# Fitting an antibody to a DUF6504 protein

The surface this antibody covers is a patch of strands and neighbouring loops, where aromatic and leucine side chains lie among arginines and glutamates. It belongs to a DUF6504 domain-containing protein from Chloroflexota.

Target: MTRLLQPAERITVDLEDGAPVRFVWRGRDHRVLYLVNRWRADAEWWRVRQWREHYKLITDSGLLLVIYYDLSREAWYVQQVYD

Starting antibody Fv: VH: DVQLQESGPSLVKPSQTLSLTCSVTGDSISRHQWSWIRKFPGNRLEYMGYVSFSGSTYYNPSLKSRISITRDTSKNQYYLDLNSVTTEDTATYYCANLGNGYWGQGTLVTVSA VL: DIVLTQSPATLSVTPGNSVSLSCRASQSIGDALHWYQQKSHESPRLLIKFNNELQSGIPSRFSGSGSGTDFTLSINSVETEDFGMYFCQQVDSLPYTFGGGTKLEIK

Co-folded model of the target and the binder:
């Protein structure tokens, strides 16, 4: 079961070599163990408003989730959590 | 305390390539999105493009065929190349991290025969 | 591209009075508008992000309001250091665009 967060929750992300390796969410520290998938939000056929890079991650805390970087806000968010 | 500083020639001849460097201190360019913006005579500002923390780029379609933005993470610098300049490219060029409001001081580049 | 129209082009004010500067977008941008101040021979200074997020070190006499297409920068009790150019910027869609500016000058 997946849970889409509305609104998406802002987080702080640590990067290594341009990739997320760690983030703090809801007061807890999460280390990225595995990058499952990465994509830009270009599913819309009019792509003019594309401004998000999404990362589906597995963490040491047992989470499977999607975080994204909002290009215009220059900030990271948790979008979706898989139960 | 993050600082950005533009460097490069102040005078470029038409048809040449305008090349600028932005030197960043106080933070790693691998962590942020880094932009070039220019201000024309008459106070009109134009967003030119960015290079991101992942190395991805965006170029304003008005400049797409002439613009290149690159980076060197080992020098903590990123660069602007604008090809085939004309007198209409005369402007003050800024490097910036827009999300945090960090701007360089700006460098005036004049394109003149 | 999203066009931002700022008005008035020039605003003359006596220090101590309050002013409002307008920025109108050609289409809805939600809250994705920034406000900058730029004085002569200086780089732009970010005052407000996303319409109403006052930046650190910016006096509380500055505030932003509005949404969608109509935005206002308010300066309560203008001080002499406030004179200069003010620009809005939309960050909803690439390419980002800027307004033409409002010059705030002493009356």
């Amino acid at each position: 079961m997946t849970r889409l967060l509305q609104p998406a929750e802002r987080i702080t992300v640590d990067l290594e070599d341009g990739a997320p390796v760690r983030f703090v969410w809801r007061g807890r520290d999460h280390r990225v163990l595995y990058l499952v998938n990465r994509w830009r939000a270009d599913a819309e056929w009019w792509r003019v408003r594309q401004w998000r890079e999404h990362y589906k991650l597995i963490t040491d805390s047992g989470l499977l989730l999607v975080i994204y970087y909002d290009l215009s806000r220059e900030a990271w968010y948790v979008q979706q959590v898989y139960d | 305390d993050v600082q950005l500083q533009e460097s490069g020639p102040s005078l470029v001849k038409p048809s040449q390539t305008l090349s600028l460097t932005c030197s960043v201190t106080g933070d790693s360019i691998s962590r942020h999105q880094w932009s070039w913006i220019r201000k024309f005579p008459g106070n009109r500002l134009e967003y030119m493009g960015y290079v991101s923390f992942s190395g991805s780029t965006y170029y304003n379609p008005s400049l797409k065929s002439r613009i290149s933005i690159t980076r060197d993470t080992s020098k903590n610098q990123y660069y602007l190349d604008l090809n085939s300049v004309t007198t209409e490219d005369t402007a003050t060029y800024y490097c910036a991290n827009l999300g945090n409001g960090y701007w360089g001081q700006g460098t005036l580049v004049t394109v003149s025969a | 591209d999203i066009v931002l129209t700022q008005s008035p082009a020039t605003l003359s004010v006596t220090p101590g009075n309050s002013v409002s500067l307008s920025c109108r977008a050609s289409q809805s941008i939600g809250d994705a508008l920034h406000w900058y101040q730029q004085k002569s021979h200086e780089s732009p200074r970010l005052l407000i992000k996303f319409n109403n997020e006052l930046q650190s070190g910016i006096p509380s006499r500055f505030s932003g309001s509005g949404s969608g297409t109509d935005f206002t920068l308010s300066i309560n009790s203008v001080e002499t250091e406030d004179f200069g150019m003010y620009f809005c910027q939309q960050v909803d869609s690439l390419p980002y665009t800027f307004g033409g500016g409002t010059k705030l000058e002493i009356k």

Every structure and binding outcome here is a computer prediction, not a measurement. Antibody residues carry H: for the heavy chain or L: for the light chain, target residues have no prefix, and numbering runs sequentially along each chain. Each set of swaps is made on the working design, the best so far, and compared with it.

## Around R40 and the V48 loop

Problem: Can a design with H:S30→T, H:S56→H and L:S93→D out-bind the starting antibody in the prediction?

Solution: Yes, it is predicted to, and it becomes the working design. In CDR-H1, position 30 goes from grazing L15 to resting on D17, with a backbone hydrogen bond to G18. In CDR-H2, position 56 trades a hydrogen bond to E53 for packing against R40. In CDR-L3, position 93 only brushes the target before and after. No single swap can take the credit.

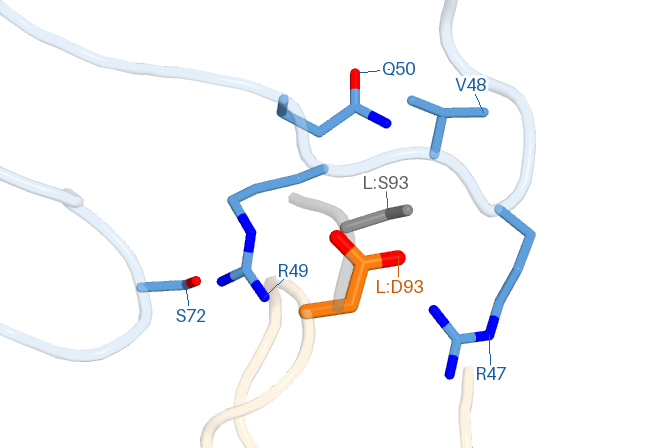
L:S93→D, with the old side chain gray, the new one orange, and target R47, V48, R49, Q50 and S72 blue. These views use one predicted model apiece and draw its polar contacts as dashes; the text follows the consensus of the predictions, so the two can differ.

Problem: True or false: with H:H56→T and H:G99→A, predicted binding stays about equal to the working design's?

Solution: False; predicted binding is worse. Threonine gives up the packing on R40 and scarcely reaches E53. In CDR-H3, alanine keeps glycine's backbone hydrogen bond to E74 and adds packing there. Either the lost contact or crowding at position 99 could be responsible.

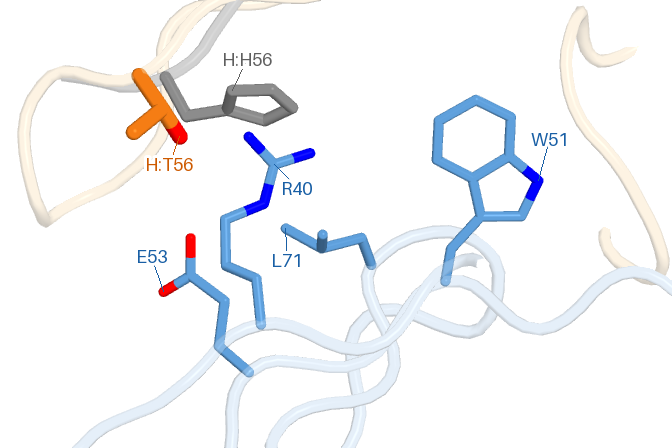
H:H56→T beside R40, W51, E53 and L71.

Problem: Estimate whether L:A32→V with L:D93→E improves, impairs or maintains binding.

Solution: The pair is expected to impair it. Both side chains grow and turn glancing contacts into packing, valine against R73 and glutamate against V48. These added contacts do not explain the decline.

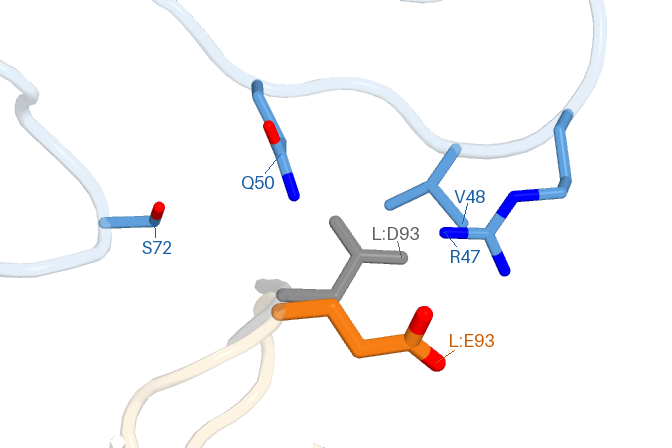
L:D93→E beside R47, V48, Q50 and S72.

## R73 and the strands under CDR-H2

Problem: Assume L:I29→V and L:D31→N are introduced. Is binding predicted to drop?

Solution: Yes, it is predicted to drop sharply. These CDR-L1 positions hardly touch the target in either design, yet the antibody shifts. H:T30 loses D17 and G18, and H:R31 loses its hydrogen bond to the L15 backbone. New salt bridges, H:R31 to D14 and L:E53 to R73, do not compensate. CDR-L1 may help position the antibody indirectly.

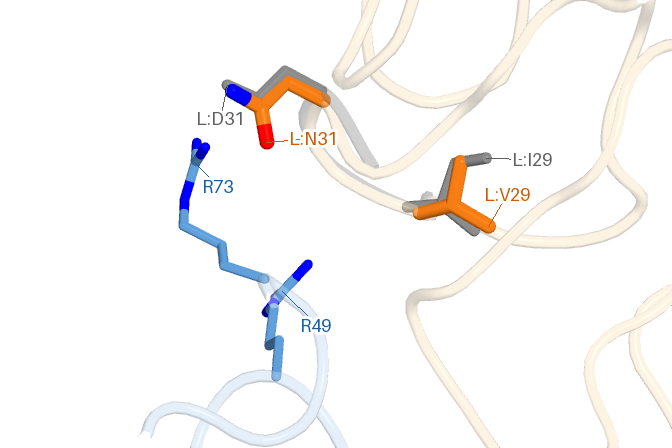
L:I29→V and L:D31→N near R49 and R73, with the old binder laid onto the new pose.

Problem: Can H:H56→S with H:Y58→F out-bind the working design in the model?

Solution: No, the prediction is a tie, so the working design stays. Serine exchanges packing on R40 for its original hydrogen bond to E53, while phenylalanine lies against W51 as tyrosine does. L:V91 also gains packing on R73. Position 56 seems to have two workable partners, and the hydroxyl at 58 looks dispensable.

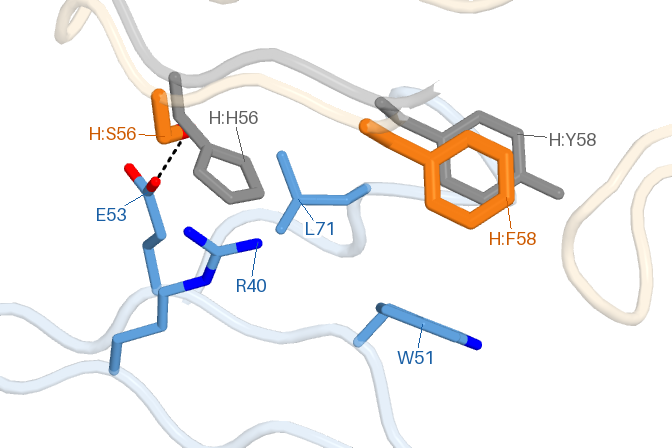
H:H56→S and H:Y58→F beside R40, W51, E53 and L71.

Problem: A design with L:I29→K and L:V91→P is predicted to bind about as well as the working design. True or false?

Solution: False; it is predicted to bind far worse, and cannot be placed reliably on the target. L:I29 only skims R73, and L:V91 skims S72 and R73. Proline may distort CDR-L3, or lysine may unsettle a normally hydrophobic position in CDR-L1.

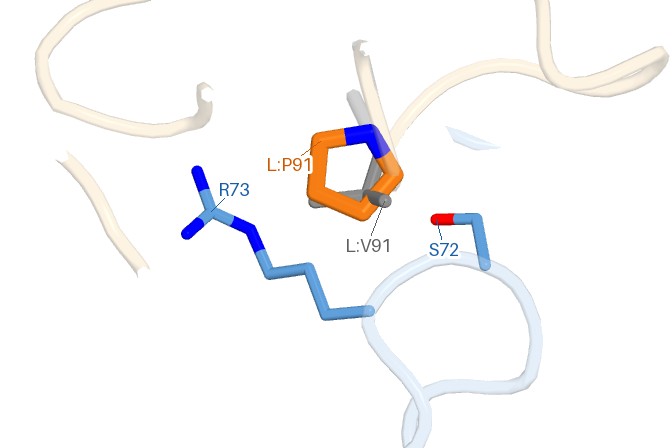
L:V91→P near S72 and R73, with the variant laid onto the earlier design's pose.

Problem: Would you expect H:S52→N with L:F50→R to improve, impair or maintain binding?

Solution: The prediction is that they impair it. In CDR-L2, phenylalanine lies against R10 and R73, and aromatic rings suit arginine neighbours. An arginine there brings positive charge close to both, so repulsion is a likely cost. H:N52 gains a hydrogen bond to E53, but H:Y58 loses its packing on W51.

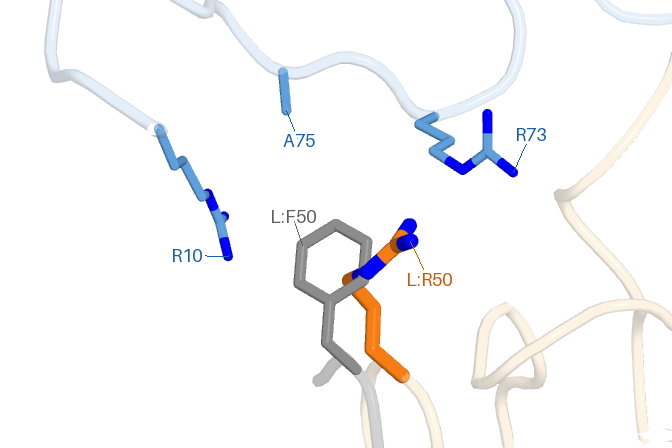
L:F50→R beside R10, R73 and A75.

## E74, W51 and their neighbours

Problem: Suppose we make H:S54→G and H:L98→E. Does predicted binding drop?

Solution: Yes, it is predicted to fall a long way, and no trustworthy complex emerges. Glycine removes the hydroxyl that bonds to E53, while glutamate puts negative charge where leucine grazes the acidic E74. Both are plausible causes, and this design cannot separate them.

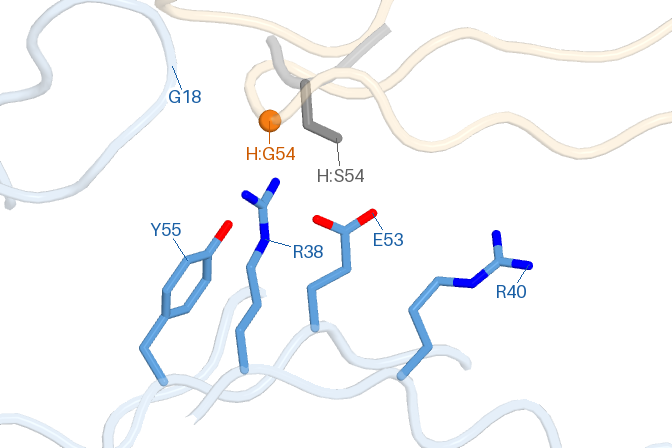
H:S54→G beside G18, R38, R40, E53 and Y55.

Problem: Can H:L98→S with L:L94→W beat the working design's predicted binding?

Solution: No, the prediction falls far short, again with the antibody's placement uncertain. L:L94 fits against W51 and S72, where tryptophan may be too bulky. H:L98 has only a faint contact with E74, but a small polar serine might leave the short CDR-H3 poorly supported.

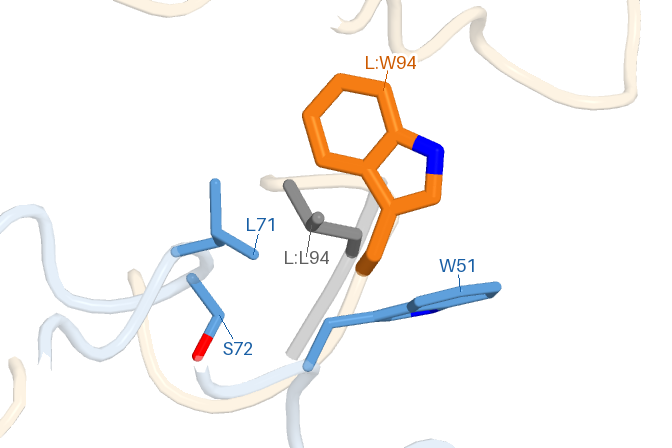
L:L94→W beside W51, L71 and S72.

Problem: The claim is that H:S35→K with H:Y58→H leaves predicted binding about the same. True or false?

Solution: False; predicted binding is better, and both swaps join the working design. Serine at 35 hardly reaches E74, whereas the longer, positive lysine forms a salt bridge with it. Histidine keeps a ring against W51, and H:H56 gains a hydrogen bond to R40. Meanwhile, H:Q33 and L:Y96 lose hydrogen bonds to E74, and R10 loses L:F50 and lies near the like-charged L:K49. The salt bridge plausibly outweighs these costs, though it is not tested alone.

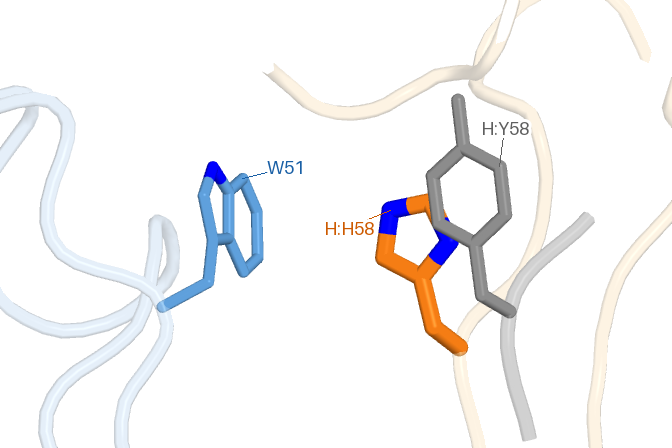
H:Y58→H beside W51.

Problem: Estimate the effect of H:S52→T with L:Y96→T: is binding improved, impaired or maintained?

Solution: It is predicted to improve, and both swaps are carried forward. H:T52 merely brushes L71. At L:Y96, shortening the side chain removes packing on S72 and hydrogen bonds to the L71 and S72 backbone. The gains lie elsewhere: H:Q33 bonds to Y69, L:D93 forms a salt bridge with R49, and R10 regains L:F50 and is clear of L:K49. Perhaps removing the large ring lets its neighbours settle.

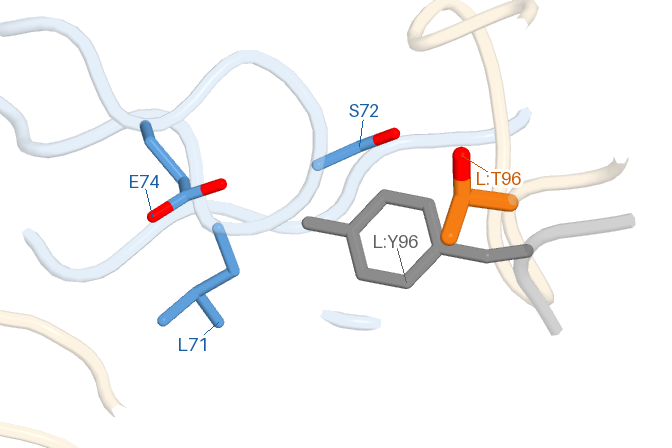
L:Y96→T beside L71, S72 and E74.

Problem: Assume H:T30→S and L:L94→S are introduced. Is binding expected to drop?

Solution: Yes, a drop is predicted. H:S30 still rests on D17 and adds a backbone hydrogen bond with G18. L:S94 keeps W51 but loses leucine's packing on S72, and the adjacent L:D93 loses its salt bridge to R49. The contacts point toward the light-chain swap without proving it responsible.

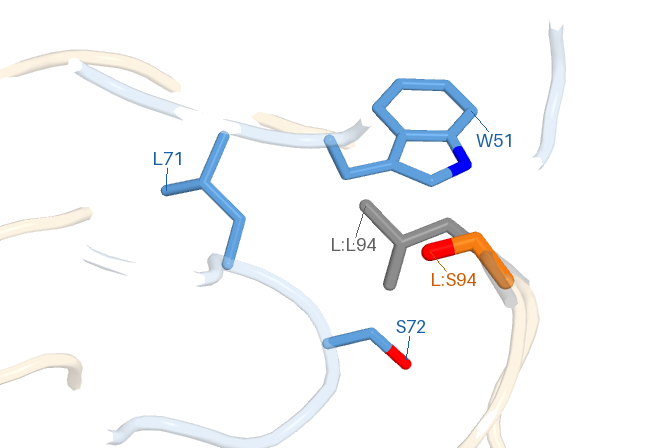
L:L94→S beside W51, L71 and S72.

## The heavy-chain loops across the strands

Problem: Can a design with H:H58→Y and H:L98→F out-bind the working design in the prediction?

Solution: No, they are predicted to tie, and neither swap is kept. Either ring at 58 sits against W51. H:F98 adds packing and a backbone hydrogen bond to E74, and H:Q33 gains packing on Y69, but H:R31 loses its bond to the L15 backbone. The gains and the loss may cancel.

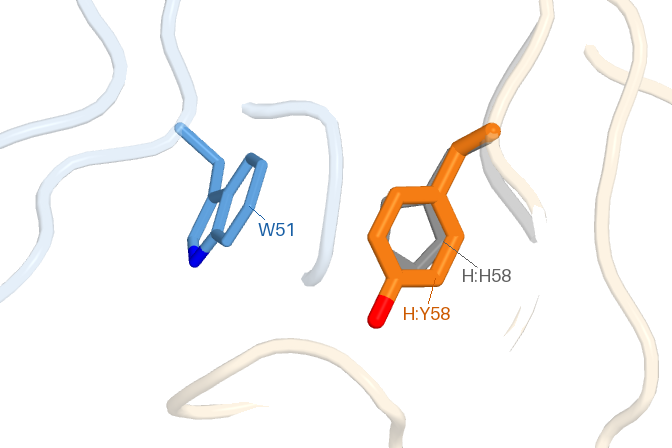
H:H58→Y beside W51.

Problem: True or false: H:S54→P with H:L98→K roughly matches the working design in predicted binding?

Solution: False; predicted binding is far worse. Proline loses serine's hydrogen bond to E53, and lysine, despite its complementary charge, only grazes E74. The bonds from H:R31 to L15 and from H:Q33 to Y69 also disappear, suggesting a disturbance that spreads to CDR-H1.

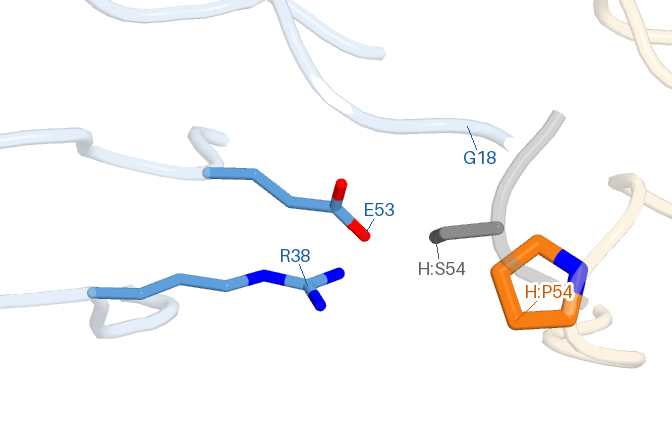
H:S54→P beside G18, R38 and E53.

Problem: Estimate whether H:Q33→L, H:Y50→V and H:G99→M together improve, impair or maintain binding.

Solution: They are predicted to impair it. Leucine lies against Y69, L71 and E74 but cannot make glutamine's hydrogen bonds to Y69 and the L71 backbone. Valine keeps contact with L71, and methionine adds packing on E74 while retaining the backbone bond. Nearby packing rearranges, and L:D93 loses its salt bridge to R49. Extra nonpolar contact seems a poor substitute for these polar links.

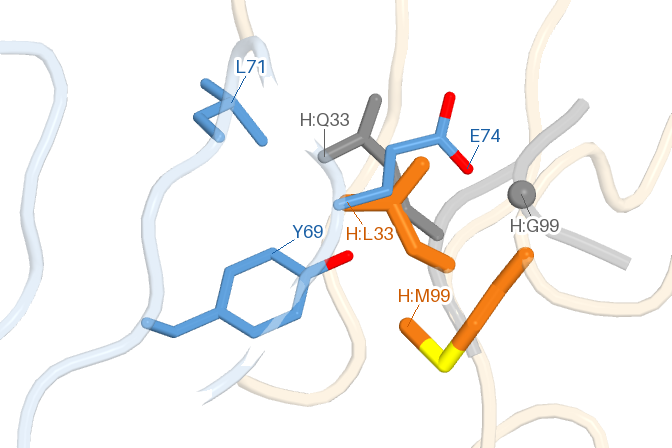
H:Q33→L and H:G99→M beside Y69, L71 and E74.

## The whole interface

The best design carries H:S30→T, H:S35→K, H:S52→T, H:S56→H, H:Y58→H, L:S93→D and L:Y96→T. It is predicted to bind far better than the starting antibody, with a confidently modelled interface.

Final antibody Fv: VH: DVQLQESGPSLVKPSQTLSLTCSVTGDSITRHQWKWIRKFPGNRLEYMGYVTFSGHTHYNPSLKSRISITRDTSKNQYYLDLNSVTTEDTATYYCANLGNGYWGQGTLVTVSA VL: DIVLTQSPATLSVTPGNSVSLSCRASQSIGDALHWYQQKSHESPRLLIKFNNELQSGIPSRFSGSGSGTDFTLSINSVETEDFGMYFCQQVDDLPTTFGGGTKLEIK

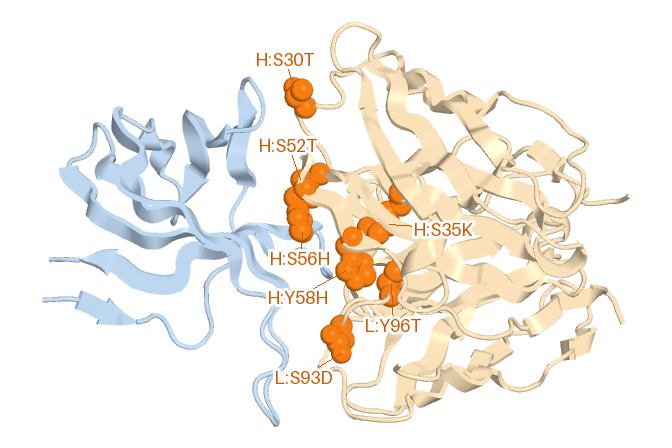
The final complex, with the target pale blue, the binder pale orange, and side chains that differ from the start as orange spheres.

What does this target want? Since swaps always come in groups, the lessons for single positions are inferences. Around Y69, L71 and E74, the predictions favor polar partners with reach: H:Q33 for hydrogen bonds and H:K35 for a salt bridge. They favor a small hydroxyl, H:S54, toward E53, and the acidic L:E53, L:D92 and L:D93 opposite R10, R73 and R49.

For packing, they favor the aromatic L:F50 against R10 and R73, and the medium-sized L:L94 and a ring such as H:H58 against W51. H:F53, never varied, covers L15, G18, Y69 and W76. Histidine or serine appears to serve at heavy position 56, leucine or phenylalanine at heavy 98, and a small threonine at light 96.

The predictions argue against positive charge at L:F50, a much larger or smaller residue at L:L94, and charged or small polar residues at H:L98. They also disfavor designs that put proline at L:V91, alter CDR-L1, enlarge H:G99, or give up the hydrogen bonds of H:Q33 and H:S54.